Engineer: The target is the bacterial UPF0102 protein AKJ08_1667, with this sequence: MSRAPARPSERRARGLAAEARAAAWLEEQGWEILDRNHVCRRGEVDIVASKGDTLVFVEVRSRTGTGFGHPLESISFRKRRRVIAAATDWAVRANLLNQRFIRFDVITVIDRGEGEDELHWIEGAFDAEGAC

The starting binder is this nanobody: QVQLQESGGGLVQPGGSLRLSCAASGSIFSFFFVGWYRQPPGKQREWVATITPFGDIYYADSVKGRFAISRDNAKNTVYLQMNDLKPEDTAVYYCNANYGGELSWGQGTQVTVSS

Here is the predicted structure of the unmutated complex.
């Protein structure tokens, strides 16, 4: 018998947990979290972080060990466009767009069950070119 | 590394218009966030407008409705059309490009608005 898909509330809770895990991981790696869940009219971005002269905008993905799709699967065109829009809005408001090197990362948190997870961090995972 | 060159500045009367150009060489320009910044006399550089790789456009409140940013990827050029110019628009205007860990500035072009 196939498993029933997760309910919307369970998917939201898993997504929030994955974001918190990713933020904690970035802090452990020496990054300062500047903002989380930035939303503007044109899009959203999960985490904004900085280290040295680099400002990184992070999309967080949550997966299970039996989930459909490859853990390193690229982010869709529409999602990349939305992340870039939210990142631009944030960076303009913060007056950092011209002051920092800009990078877009993906962090995938894979639930392996029994309280275990696996984190994959892909630095420079996408840009506007990959949007096609 | 992208190299940027601004042009189109000059002296203009209040209410006049100018079009600035930012020409890029050496790289694929269509993937860059390109912005215009200005430095008024005795003041810090301030943001004016930005166009994203997807063509989304942002303006500072002080120029909204008067300035228009656009890009022509075939010519590797970004433009700033400045209409209804005011004395407070007097500044050195710089273009800036940011993509993939690359951050480049042009040398600037002077815009002076005076009667």
């Amino acid at each position: 018998m196939s498993r029933a898909p997760a309910r919307p509330s369970e998917r939201r809770a898993r997504g929030l947990a994955a974001e918190a895990r990713a933020a904690a991981w970035l802090e452990e790696q020496g990054w300062e979290i500047l903002d989380r869940n930035h939303v503007c009219r044109r899009g959203e971005v999960d985490i904004v972080a900085s280290k040295g002269d680099t400002l990184v905008f992070v999309e967080v993905r949550s997966r299970t060990g039996t989930g459909f799709g490859h853990p390193l699967e690229s982010i869709s065109f529409r999602k990349r466009r939305r992340v870039i829009a939210a990142a631009t809005d944030w960076a303009v408001r913060a007056n950092l767009l011209n002051q920092r090197f800009i990078r877009f990362d993906v962090i995938t948190v894979i639930d392996r069950g029994e309280g275990e997870d696996e984190l994959h961090w892909i630095e420079g995972a996408f840009d506007a070119e990959g949007a096609c | 590394q992208v190299q940027l060159q601004e042009s189109g500045g000059g002296l203009v009367q209040p209410g006049g218009s100018l079009r600035l150009s930012c020409a890029a060489s050496g790289s694929i320009f269509s993937f860059f966030f390109v912005g215009w910044y200005r430095q008024p006399p005795g003041k810090q550089r301030e943001w004016v407008a930005t166009i994203t790789p997807f063509g989304d456009i942002y303006y500072a409140d002080s120029v909204k409705g008067r300035f228009a940013i656009s890009r022509d990827n075939a010519k590797n050029t970004v433009y700033l059309q400045m209409n209804d110019l005011k004395p407070e628009d007097t500044a050195v205007y710089y273009c800036n490009a940011n993509y993939g860990g690359e951050l480049s500035w042009g040398q600037g072009t002077q815009v002076t608005v005076s009667s």

How does it sit?

Analyst: Its CDR2 lies along a helical stretch of the target, from Phe77 to Val92. CDR3 meets the target's loop and strand from Leu97 to Ile102, CDR1 reaches Ile84, Phe104 and Glu129, and some framework aromatics join in. Numbering is sequential along each chain, with no antibody scheme. All structures and outcomes here are computed predictions and may not reflect real binding.

Engineer: Would Phe54Trp in CDR2 count as an affinity-maturing mutation?

Analyst: No, predicted affinity erodes sharply. The binder's Phe54 nestles among the target's Phe77, Arg81, Ile84 and Ala131, whereas the tryptophan variant has no reliable placement. The site probably suits a single ring and cannot accommodate the larger indole.

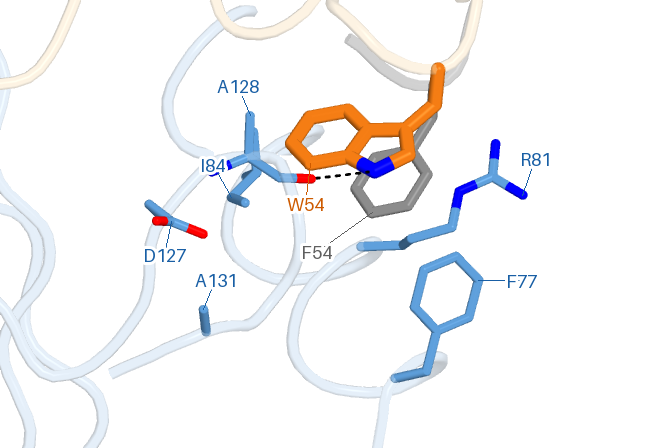
Phe54Trp, with the old side chain in gray, the new one in orange and target residues, including Phe77, Arg81, Ile84 and Ala131, in blue. Dashes in these pictures mark polar contacts in a single prediction; the discussion ignores those that don't recur across predictions.

Engineer: What is Tyr99Ser in CDR3 likely to do to binding?

Analyst: Likely next to nothing. Tyrosine rests against the target's Asp127, while serine only grazes Phe101 and Ile102, and the binder's Phe33 picks up target Leu97. The tyrosine contact seems dispensable, but the step offers no advantage, so the baseline stands.

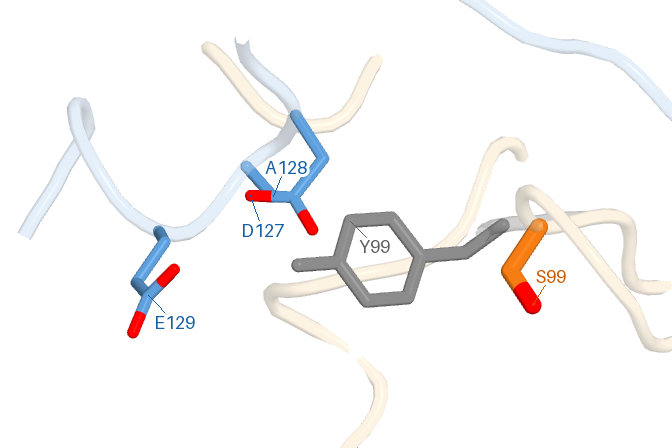
Tyr99Ser beside target Asp127, Ala128 and Glu129.

Engineer: Does binding survive Tyr58Glu in CDR2 intact?

Analyst: No, it is predicted to weaken drastically. Tyr58 lies against the target's Arg42, Thr88 and Asp89 and hydrogen-bonds to the backbone of Ala85. With glutamate, the complex becomes uncertain. Losing the broad ring and bringing a negative charge near Asp89 could both contribute.

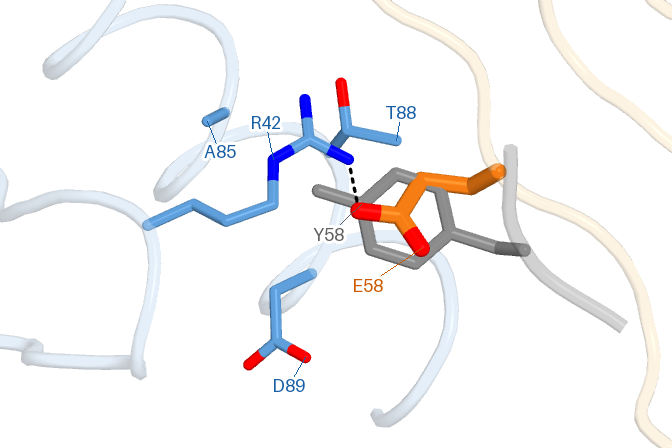
Tyr58Glu with target Arg42, Ala85, Thr88 and Asp89.

Engineer: True or false: with Ile57Leu in CDR2, the binder no longer binds as well as the baseline.

Analyst: False; it is expected to bind about as well. Ile57 hydrogen-bonds through its backbone to the target's Arg42, which leucine merely brushes. However, the binder's Tyr58 gains a hydrogen bond to that arginine and Phe33 meets target Leu97, perhaps compensating. Isoleucine stays.

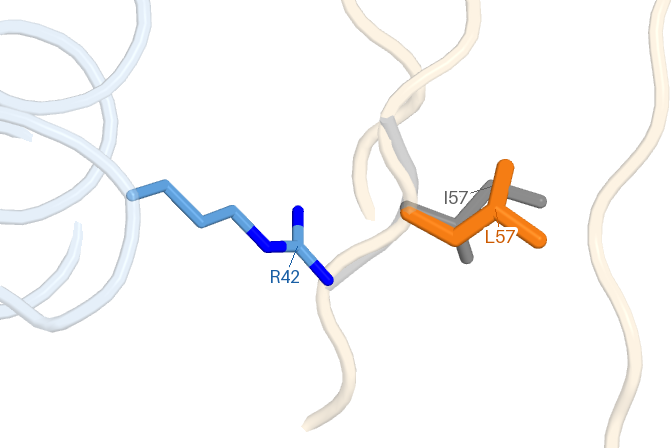
Ile57Leu next to target Arg42.

Engineer: Does Gly100Ser in CDR3 help or hurt?

Analyst: Neither, in the prediction. Glycine has only a glancing contact with the target's Ile102, and serine forms a backbone-to-backbone hydrogen bond with it. Meanwhile, the binder's Ile57 and Tyr58 lose their hold on target Arg42. Gain and loss may cancel, and the mutation is not kept.

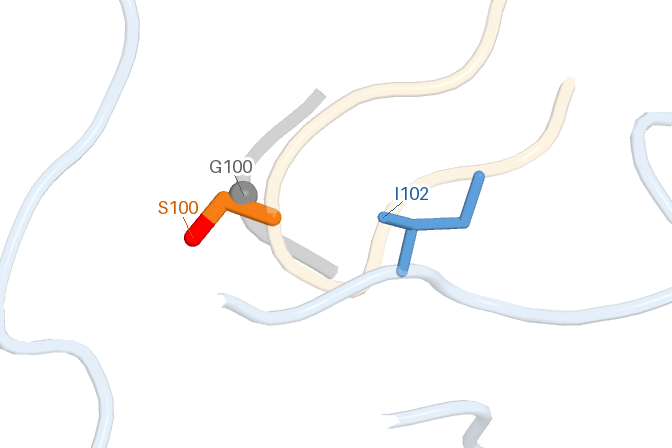
Gly100Ser next to target Ile102.

Engineer: Would Ile57Tyr mature affinity?

Analyst: No, modelled affinity stays roughly flat. The backbone hydrogen bond to the target's Arg42 gives way to a faint touch, as with leucine. Extra bulk apparently finds nothing to grip here, so the baseline is unchanged.

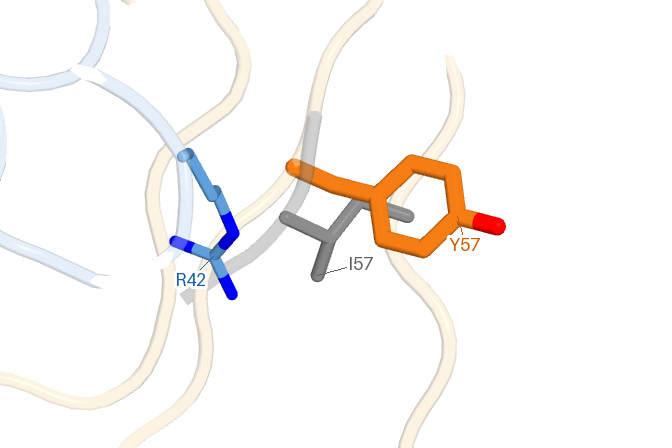
Ile57Tyr next to target Arg42.

Engineer: What is the likely effect of Asp56Thr in CDR2?

Analyst: It likely diminishes predicted binding. Asp56 forms a salt bridge with Arg81 on the target's helix, and the threonine variant cannot be positioned with confidence. A neutral hydroxyl is presumably a poor substitute for a carboxylate facing arginine.

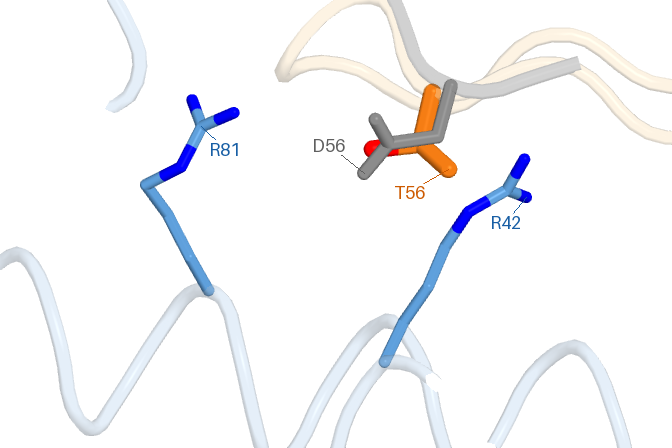
Asp56Thr with target Arg42 and Arg81.

Engineer: Does binding come through Leu103Val in CDR3 intact?

Analyst: No, computed binding falls steeply. The binder's Leu103 fits against the target's Asn98, Gln99 and Phe101, and valine leaves no dependable arrangement of the pair. Being shorter and branched nearer the backbone, it may fail to reach that surface.

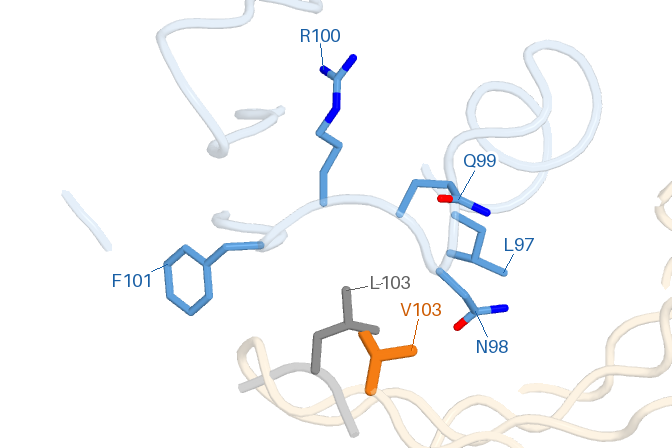
Leu103Val beside the target stretch from Leu97 to Phe101.

Engineer: True or false: Asn98Arg in the binder's CDR3 leaves it binding less well than the baseline.

Analyst: True, it is predicted to bind far less well. The binder's Asn98 hydrogen-bonds to the backbone of target Leu97 and Arg100 and touches Ile102. With arginine, no convincing complex emerges. A long, charged side chain probably cannot reproduce the close fit of a compact amide.

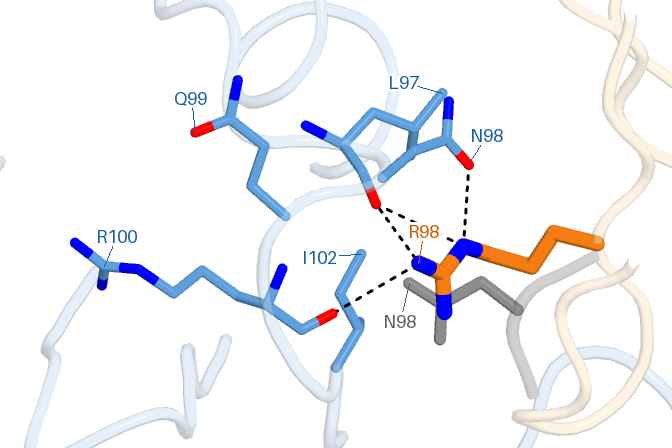
Binder mutation Asn98Arg with target Leu97, Arg100 and Ile102.

Engineer: Does Leu103Tyr help or hurt?

Analyst: It hurts predicted binding, though less severely than valine. Leucine's fit against the target's Asn98, Gln99 and Phe101 again gives way to an uncertain placement. With both a smaller and a larger residue faring worse, this spot seems to select for leucine's shape, so leucine remains.

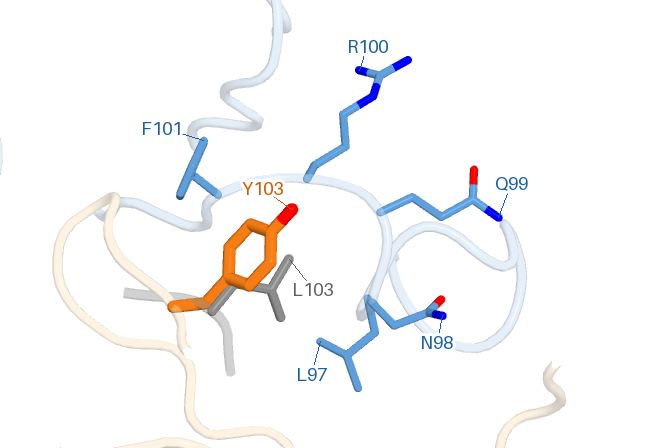
Leu103Tyr beside target Asn98, Gln99 and Phe101.

Engineer: Would Phe33Trp in CDR1 be considered affinity-maturing?

Analyst: Yes, predicted affinity rises substantially. Phenylalanine contacts the target's Ile84 and Phe104. Tryptophan keeps both, extends to Leu97 and Thr88, and hydrogen-bonds to Thr88. Elsewhere, the binder's Leu103 gains target Arg100, while the binder's Asn98 slips off Ile102. The indole probably fills the greasy space between helix and strand more completely, with its NH suited to the threonine hydroxyl. This becomes the baseline.

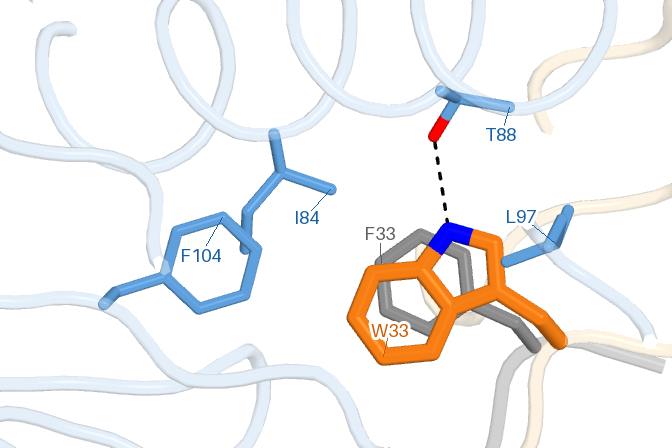
Phe33Trp among target Ile84, Thr88, Leu97 and Phe104.

Engineer: On that baseline, what is Pro53Thr in CDR2 likely to do?

Analyst: Likely reduce binding, as modelled. Proline sits against the target's Ala128, and threonine keeps that contact and adds a hydrogen bond to its backbone. But CDR1 rearranges: Trp33 loses target Ile84 and Phe104, Phe31 loses Glu129, and Phe32 moves onto Ile84, Ile102 and Phe104. Proline's rigidity may help keep the tryptophan seated, so it stays.

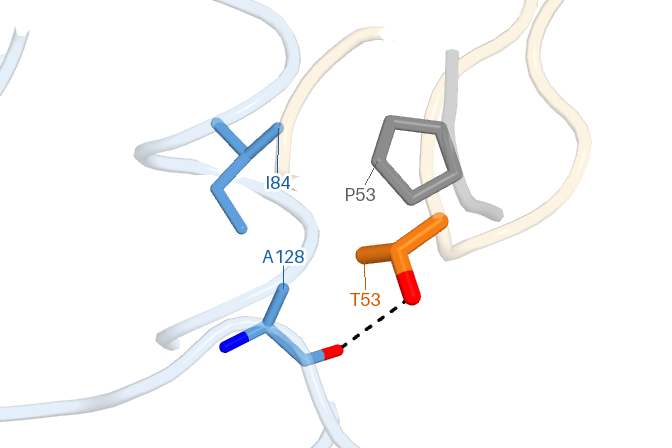
Pro53Thr with target Ile84 and Ala128.

Engineer: Does binding survive Gly100Gln intact?

Analyst: No, it is expected to weaken. Glycine has no persistent target contact in this baseline, and glutamine makes a backbone-to-backbone hydrogen bond with the target's Ile102. The binder's Phe54 also gains target Arg80, and its Asn98 regains Ile102. These added contacts do not explain the decline. Glycine is retained.

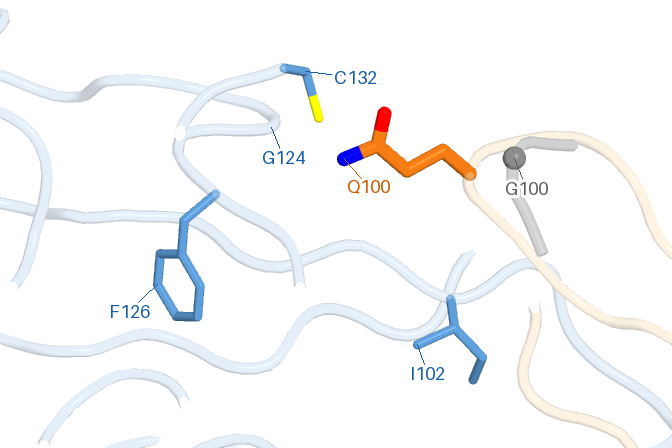
Gly100Gln with target Ile102, Gly124, Phe126 and Cys132.

Engineer: True or false: with Asn98Ala, the binder falls short of the baseline.

Analyst: True, and by a wide predicted margin. Alanine's methyl cannot replace the amide's hydrogen bonds to the backbone of target Leu97 and Arg100, and the binding orientation becomes doubtful. Since a small residue fares poorly too, crowding alone seems unlikely to explain this position's sensitivity.

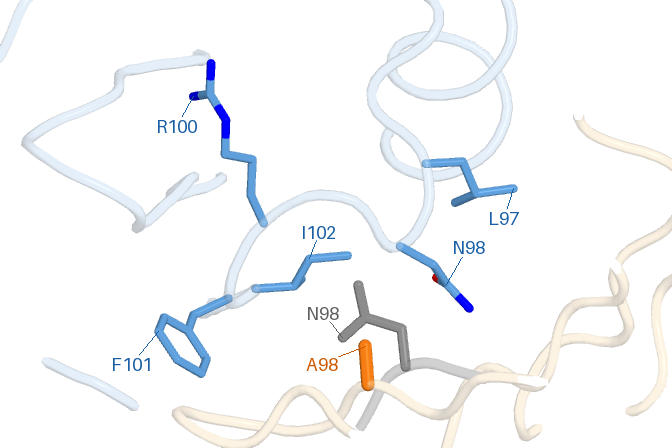
Binder mutation Asn98Ala with target Leu97, Arg100 and Ile102.

Engineer: Does Ile57Thr help or hurt?

Analyst: It helps predicted binding. Threonine preserves the backbone hydrogen bond to the target's Arg42, and the binder's Thr50 gains contact with target Val92. Like isoleucine, and unlike leucine or tyrosine, threonine branches at its first side-chain carbon, which may hold the backbone in place while presenting a smaller, more polar group. The contacts only partly explain the gain. It joins Phe33Trp in the baseline.

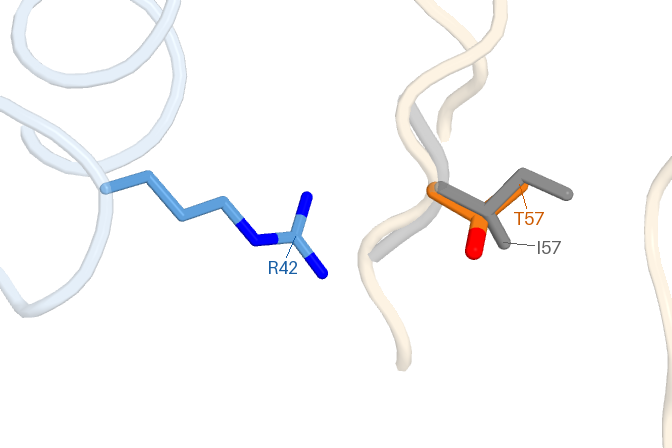
Ile57Thr next to target Arg42.

Engineer: Would Asn98Gln in the binder mature affinity?

Analyst: No, computed affinity drops heavily. Glutamine keeps the hydrogen bond to the backbone of target Arg100 and touches Ile102, but loses the bond to Leu97. The binder's Thr50 also comes off Val92. One extra methylene seems to put the amide out of register, suggesting, along with arginine and alanine, that both length and chemistry matter. Asparagine stays.

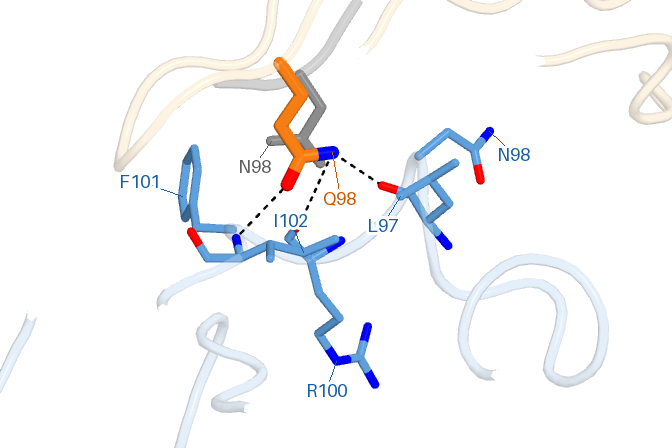
Binder mutation Asn98Gln with target Leu97, Arg100 and Ile102.

Engineer: Which design comes out best overall?

Analyst: Phe33Trp/Ile57Thr, which has a confidently modelled interface and is predicted to bind far better than the start. Its sequence is: QVQLQESGGGLVQPGGSLRLSCAASGSIFSFFWVGWYRQPPGKQREWVATITPFGDTYYADSVKGRFAISRDNAKNTVYLQMNDLKPEDTAVYYCNANYGGELSWGQGTQVTVSS

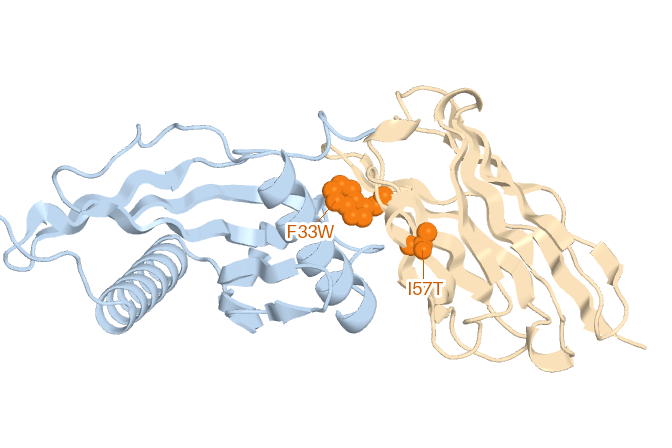
The whole final complex, with the target in pale blue, the binder in pale orange and the Phe33Trp/Ile57Thr side chains as orange spheres.

Engineer: What does this target want from a binder?

Analyst: The predictions favor tryptophan at binder position 33, spanning the target's Ile84, Leu97 and Phe104 and hydrogen-bonding to Thr88. In CDR2, they favor proline at 53, phenylalanine at 54 against target Phe77 and Ile84, aspartate at 56 opposite Arg81, threonine at 57 beside Arg42, and tyrosine at 58 along the helix. In CDR3, they favor asparagine at 98 to bridge the target's loop backbone and leucine at 103 to fit beside it.

They argue against enlarging binder position 54, neutralizing 56, putting an acid at 58, or resizing 98 or 103. Positions 57, 99 and 100 are more forgiving, although glutamine at 100 is unfavorable. An added hydrogen bond is not enough on its own: the mutations predicted to strengthen binding preserve their residue's existing contacts and leave the main anchors seated.